The target was the PF03932 family protein CutC.

Target sequence: MKKLEIACFTNASIQIAFENGADRIELCDQMEVGGTTPSIEMVKFASKFNIPKYIMIRPRGGNFIYSDVEFQIMKKSILEFKNQNINGFVFGLLTEDFQVDIAKNKELIQLAHPLPCTFHRAFDQVIEVQQALEDCISCGFENILTSGTKKTALEGKEFIKDLIQQANNRIIIMPGGGVRSSNIEELNSFVNSNWYHSAAITDGYEIANTEEIQNLKQKLHA

Starting minibinder sequence: ETFWEKNRRILARVLREFRRRFVRERGGRLTRAERREMLRQMAEIARRFIGLVLKEAAGEEMLAQY

This is the structural model for those sequences.
């Protein structure tokens, strides 16, 4: 059975995702910059819903090359949120030459242990995709969220398929980036992943659409 | 050092490290075919690096759909 993660930027999206059969939610703030660490208030709100919750750990928009101060903020966020009823973390740190920062990512994974971690779409900014896959596996990530280095997962589907083959079940490759009910059948028939990621936003608003989530689930189970 | 001077220096380092790794993995000496392939991959790396730098300068990755 294929699974669906919904990116939630508001409390309304959390409730909608839970009510309409999302298999997991990712909690974020600041949709306009692609997602940042959510408030503790949002995380506490999400704790009322019996659904797996992954927390974005990203202190700012912009690039994925963090100063020591910013890295310390990320560590503090992990420690704070581990005390809440949550199930995983989402982050992704790069070096100045657009490679996976193995040491820093490993440190955050160890701090998150035993909770699983997703390497987010910083993966789409790496210079060598095949090497970055191996680096993420060696760090201990559970999932990689990727659009195959393209703007959308559909455009990147050939890279995503290649990554799934290279991963050889050692890590989950989760397509994300413009995944919608209008394209998910084509995407899934081509890449055949077990997990898909969507914000399920249809009208440029920040709230996931009920019918869109229902359609995504239906098409993944068809 | 300007943004472009910094990134040109980083790209030069990336290409040198790739070349060194590519040669080492093949015993320290390349055939003509292997040298041609190395240069092809270095060109691809350079194109991708420049694309990433231009995307970052434009801020485009922050508006990608999720």
């Amino acid at each position: 059975m294929k699974k669906l993660e919904i990116a939630c930027f508001t409390n309304a999206s959390i409730q909608i995702a839970f009510e309409n059969g999302a298999d997991r939610i990712e909690l974020c703030d600041q949709m306009e910059v692609g997602g940042t660490t959510p408030s503790i208030e949002m995380v506490k709100f999400a704790s009322k819903f019996n659904i797996p919750k992954y927390i974005m750990i990203r202190p700012r928009g912009g690039n994925f090359i963090y100063s020591d101060v910013e890295f310390q903020i990320m560590k503090k966020s992990i420690l704070e949120f581990k005390n809440q009823n949550i199930n995983g973390f989402v982050f992704g740190l790069l070096t100045e030459d657009f490679q996976v920062d193995i040491a820093k990512n490993k440190e955050l994974i160890q701090l998150a242990h035993p909770l699983p971690c997703t390497f987010h779409r910083a993966f789409d900014q790496v210079i060598e995709v095949q090497q970055a896959l191996e680096d993420c596996i060696s760090c201990g990530f559970e999932n990689i969220l990727t659009s195959g280095t393209k703007k959308t997962a559909l455009e990147g589907k050939e890279f995503i398929k290649d990554l799934i083959q290279q991963a050889n079940n050692r890590i989950i490759i989760m397509p994300g980036g413009g995944v919608r009910s209008s394209n998910i059948e084509e995407l899934n028939s081509f890449v055949n992943s077990n997990w898909y990621h969507s914000a399920a936003i249809t009208d440029g608003y920040e709230i996931a659409n009920t019918e869109e989530i229902q359609n995504l689930k239906q098409k993944l189970h068809a | 050092e300007t943004f472009w001077e910094k990134n040109r220096r980083i790209l030069a380092r990336v290409l040198r490290e790739f070349r060194r790794r590519f040669v080492r993995e093949r015993g320290g000496r390349l055939t003509r075919a292997e040298r041609r392939e190395m240069l092809r991959q270095m060109a691809e790396i350079a194109r991708r690096f420049i694309g990433l730098v231009l995307k970052e300068a434009a801020g485009e990755e922050m508006l990608a759909q999720y």

Every structure and binding outcome described here was predicted by computation rather than measured.

The first mutant changed phenylalanine 49 to isoleucine in the binder's second helix and was predicted to bind about as tightly as the starting design, which remained the current lead. Both side chains rested against the target's Phe98 and Ile127, suggesting that this hydrophobic patch did not require an aromatic partner.

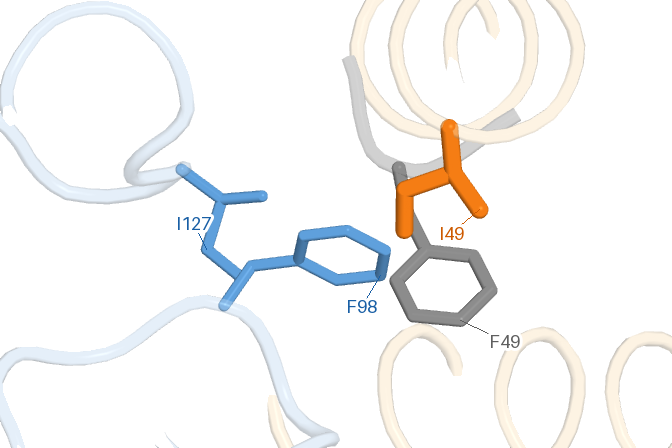
Phenylalanine 49 to isoleucine beside Phe98 and Ile127, with the old side chain gray, the new one orange and target residues blue. The close-ups each come from a single predicted structure, whose polar contacts are dashed; the text follows the consensus of the predictions, so the two can differ.

Changing arginine 21 to isoleucine, in the first helix, was predicted to be harmless. The salt bridge to the target's Glu128 disappeared, but so did a close approach between binder Glu17 and target Asp97, which may have offset the loss.

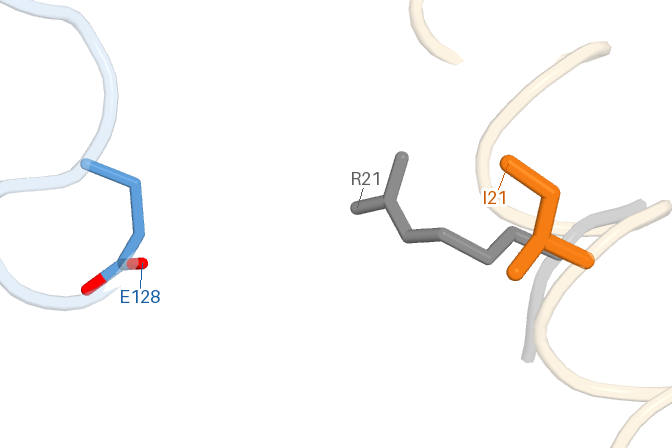
Arginine 21 to isoleucine, with target Glu128.

On the same helix, glutamate 17 to arginine made no appreciable difference in silico. It removed a negative charge beside the target's Asp97, but the arginine only grazed that residue and Gln99.

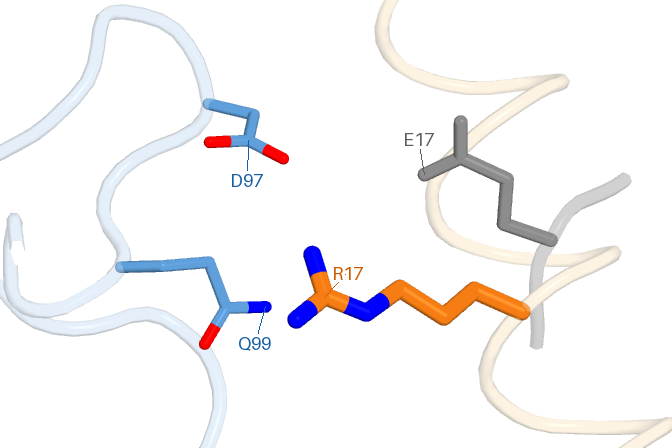
Glutamate 17 to arginine, with target Asp97 and Gln99.

Tyrosine 66 to glutamine, at the end of the binder's C-terminal loop, was predicted to bind more tightly and became the current lead. Glutamine kept the hydrogen bond to the target's Met31 backbone while giving up much of the ring's packing. Nearby, binder Met62 and Ala64 gained backbone hydrogen bonds to target Arg58 and Gly34, respectively, so removing the ring probably let the loop settle better.

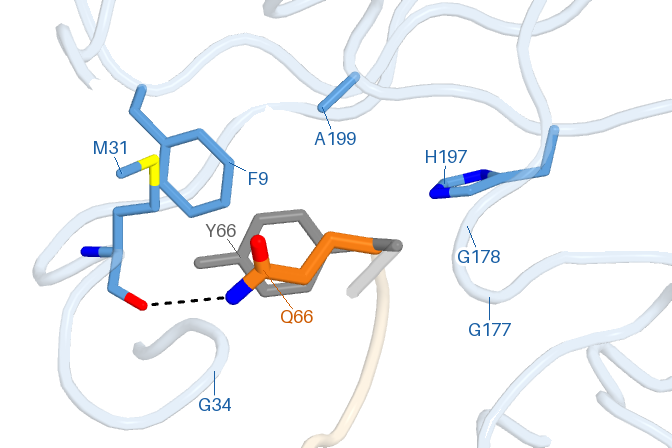
Tyrosine 66 to glutamine, with target Phe9, Met31, Gly34 and Ala199.

Within that loop, leucine 63 to glutamate performed on a par with the current lead in silico. It stayed against the target's Gly34 and added a salt bridge to Arg121, perhaps just repaying the cost of stripping water from the charges.

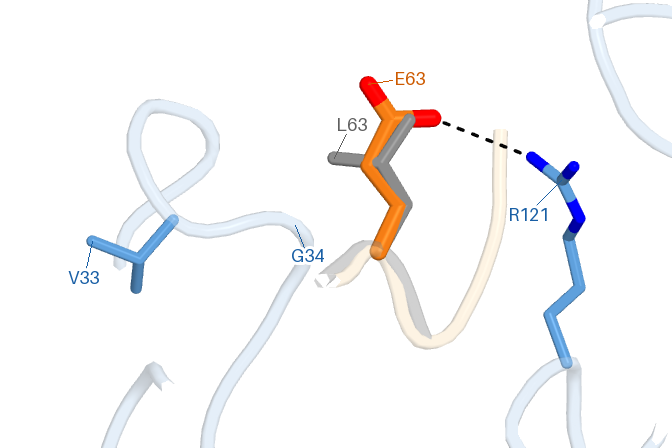
Leucine 63 to glutamate, with target Gly34 and Arg121.

Substituting next door, methionine 62 to phenylalanine left predicted binding essentially unchanged. The ring covered the same target residues, Gly62, Asn63, Phe64 and Gln125, and the backbone still bonded to the target's Arg58.

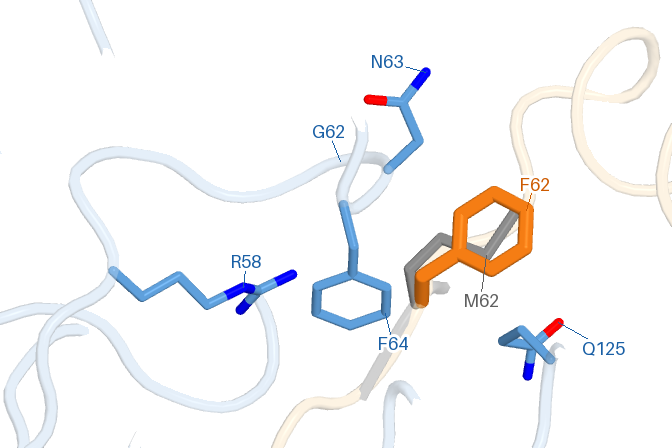
Methionine 62 to phenylalanine, with target Arg58, Phe64 and Gln125.

In the second helix, arginine 48 to lysine was predicted to be neutral. Lysine still touched the target's Ile127 but lost contact with Thr149 and the hydrogen bonds to the Asp124 and Val126 backbones. A new salt bridge from binder Arg13 to target Glu96 may have compensated.

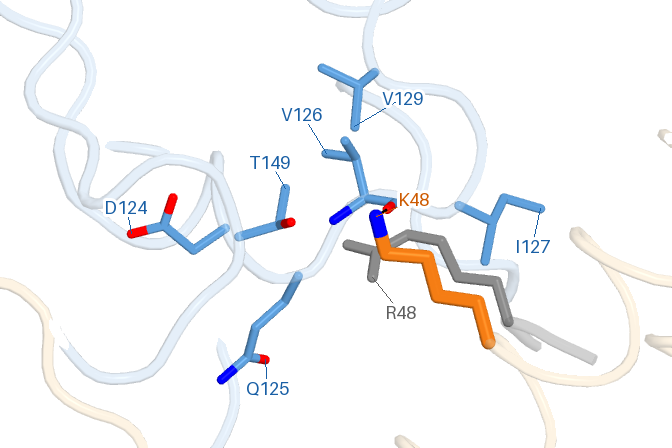
Arginine 48 to lysine, with target Asp124, Val126, Ile127 and Thr149.

The glutamate 56 to aspartate mutant, further along that helix, matched the current lead in silico. The shorter acid could still hydrogen-bond to the target's Asn63, and also packed against it.

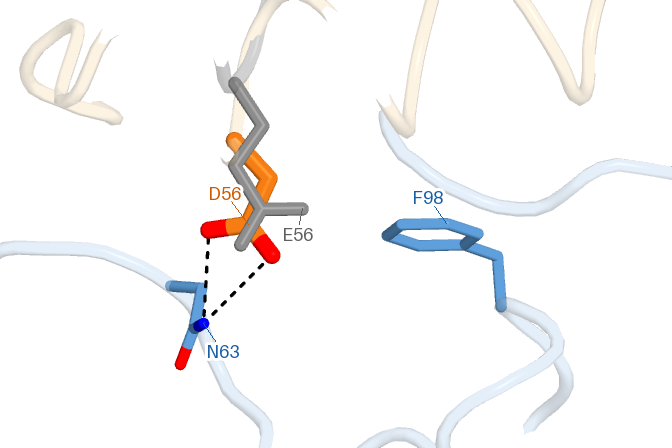
Glutamate 56 to aspartate, with target Asn63 and Phe98.

Back in the loop, alanine 64 to isoleucine had little effect on predicted binding. The larger residue occupied the same site, among the target's Met56, Arg58, Phe64 and His120, but lost its backbone hydrogen bonds to Gly34 and Arg121. The loop seemed to adapt, with binder Glu61 bonding to target Gly62 and binder Leu63 to target Arg121.

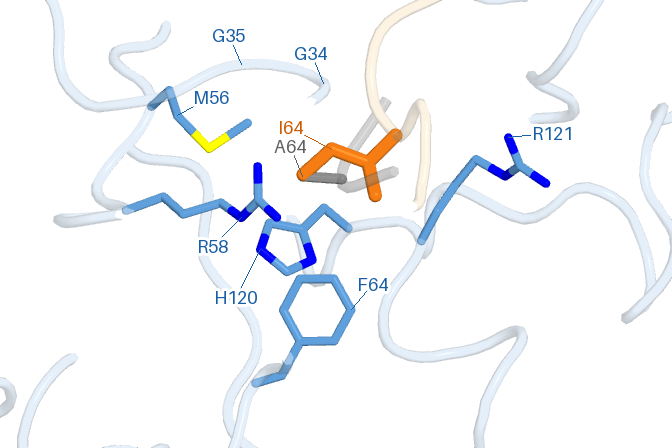
Alanine 64 to isoleucine, with target Gly34, Met56, His120 and Arg121.

Leucine 63 to histidine was predicted to neither help nor harm. Histidine lay against the target's Gly34 as leucine had, and a new salt bridge from binder Glu61 to target Arg58 brought no evident benefit.

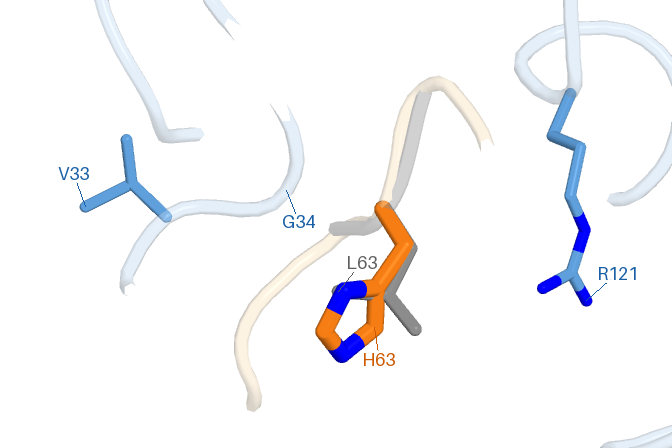
Leucine 63 to histidine, with target Val33, Gly34 and Arg121.

With alanine 64 to leucine, modelled binding stayed about level. As with isoleucine, this position lost its backbone hydrogen bonds while its neighbours found others, including one from binder Gln65 to target His197. Extra bulk here apparently exchanged one loop arrangement for a comparable one.

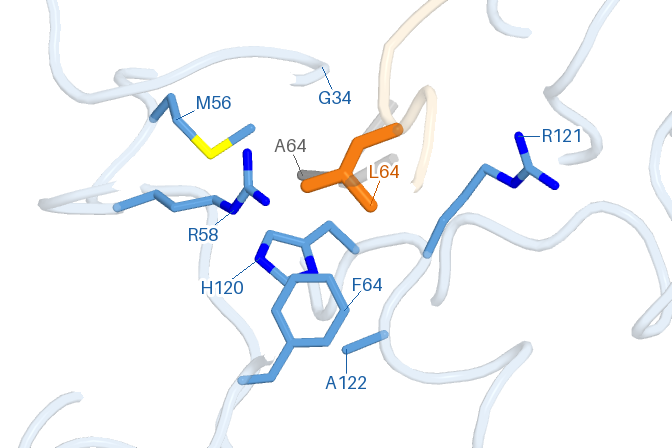
Alanine 64 to leucine, with target Gly34, Arg58, Phe64 and Arg121.

In the first helix, valine 14 to alanine outperformed the current lead in silico and was carried forward alongside Gln66. Both residues touched the target's Asp97, but binder Arg21 now packed against target Gln131, while binder Lys6 lost its salt bridge to target Glu96. The smaller side chain may have allowed the helix to sit more favorably.

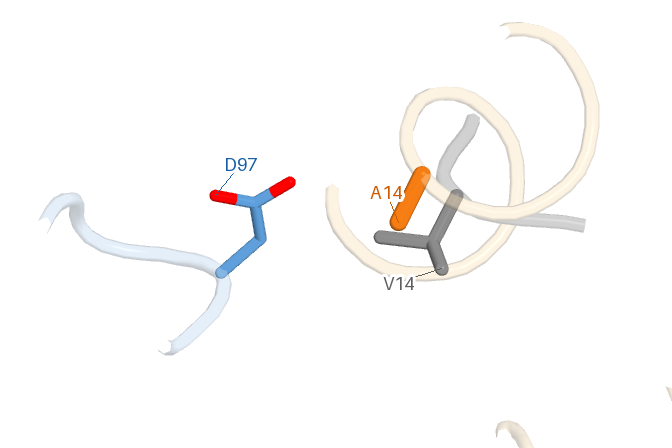
Valine 14 to alanine, with target Asp97.

The leucine 63 to aspartate mutant was predicted to bind more weakly. Like glutamate earlier, it formed a salt bridge with the target's Arg121, but it lost the Gly34 contact that leucine, glutamate and histidine had all made. That packing may have mattered more than the charge pair, although the other substitutions were made in an earlier lead.

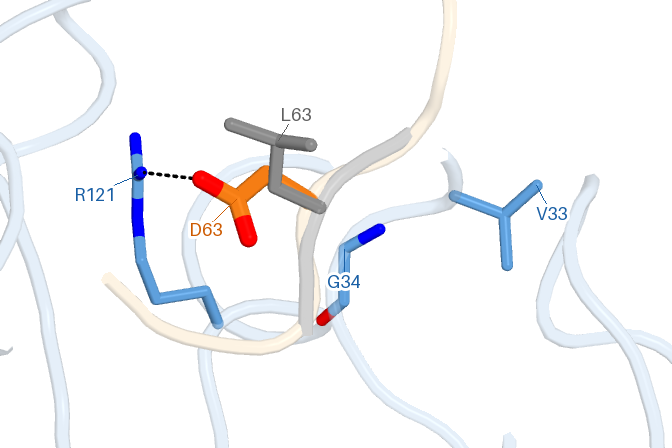
Leucine 63 to aspartate, with target Gly34 and Arg121.

Changing methionine 62 to glutamine was predicted to be harmless. Glutamine preserved the packing along the target's Gly62, Asn63 and Phe64 and added a hydrogen bond to Gln125, suggesting that a polar chain of similar length served equally well.

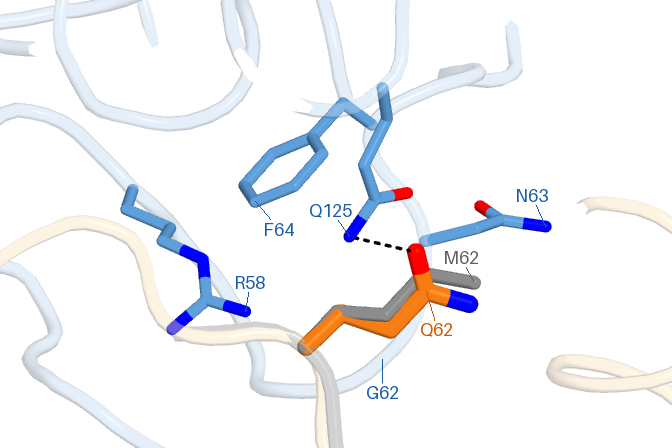
Methionine 62 to glutamine, with target Gly62, Asn63, Phe64 and Gln125.

Arginine 21 to alanine underperformed in silico. It removed the salt bridge to the target's Glu128, along with a hydrogen bond and packing at Gln131. Isoleucine had been tolerated here before the Gln131 contacts existed, so the arginine may have become more valuable once the binder carried Ala14.

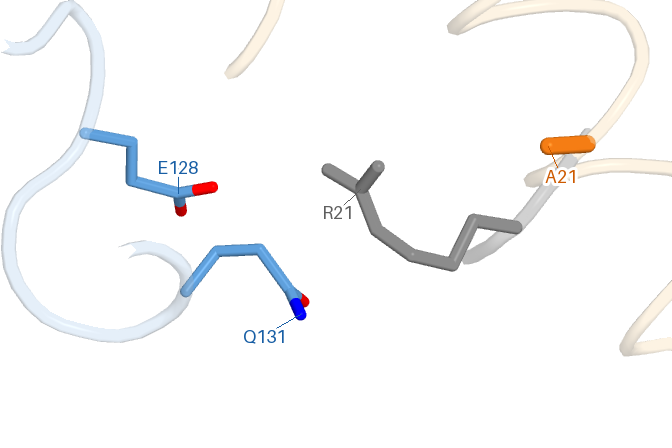
Arginine 21 to alanine, with target Glu128 and Gln131.

In the second helix, leucine 52 to asparagine was predicted to be helpful, and this mutant became the current lead. Asparagine kept the packing against the target's Phe98 and Gln125 and added a hydrogen bond to the Gln125 backbone, which a leucine side chain cannot make. That bond plausibly contributed, though other contacts shifted too: binder Phe18 met target Glu128, binder Arg48 traded its bond to target Asp124 for one to Thr149, and binder Arg21 let go of target Gln131.

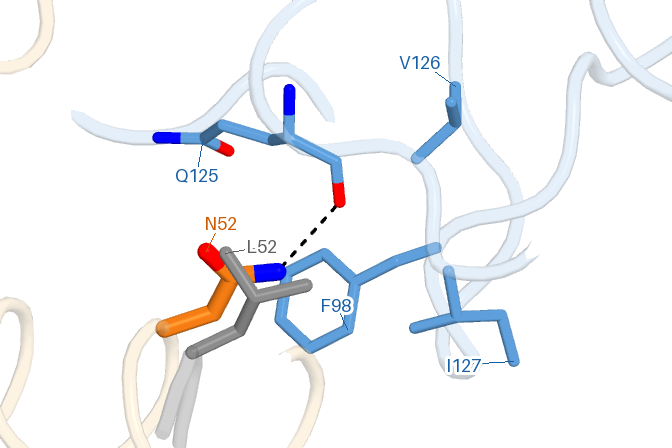
Leucine 52 to asparagine, with target Phe98 and Gln125.

The methionine 62 to leucine mutant was predicted to bind about as tightly as the current lead and was not kept. Leucine reproduced methionine's packing and its backbone hydrogen bond to the target's Arg58, consistent with a permissive position.

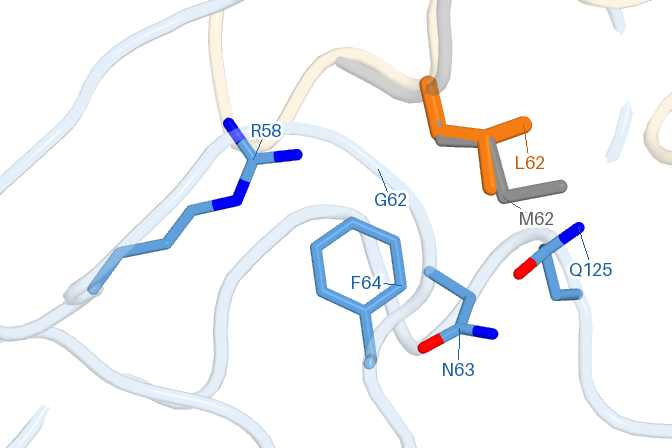
Methionine 62 to leucine, with target Arg58, Phe64 and Gln125.

The best design overall combined tyrosine 66 to glutamine, valine 14 to alanine and leucine 52 to asparagine. It far outperformed the starting design in silico, and its interface was predicted with confidence.

Final sequence: ETFWEKNRRILARALREFRRRFVRERGGRLTRAERREMLRQMAEIARRFIGNVLKEAAGEEMLAQQ

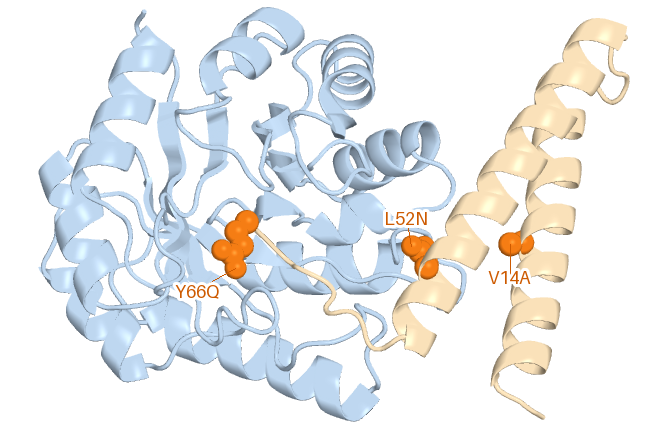
The final complex, with the target pale blue, the binder pale orange and the substituted side chains as orange spheres.

Taken together, the predictions favored a binder whose helices covered the target's Asp97, Phe98 and the stretch from Gln125 to Glu128. On the first helix, they preferred a small alanine at position 14 and, alongside it, arginine at 21 to pair with target Glu128. On the second, they preferred asparagine at 52, which both packed and reached the target's backbone. Phenylalanine or isoleucine served at 49, arginine or lysine at 48, and either acid at 56.

In the binder's terminal loop, the predictions favored glutamine over tyrosine at 66, apparently because the main chain could then hydrogen-bond to the target's Gly34 and Arg58. Position 62 accepted varied medium or large side chains, position 63 seemed to need one that packed against target Gly34, and alanine sufficed at 64. The substitutions to avoid were aspartate at 63 and alanine at 21, and an added salt bridge was no guarantee of tighter predicted binding.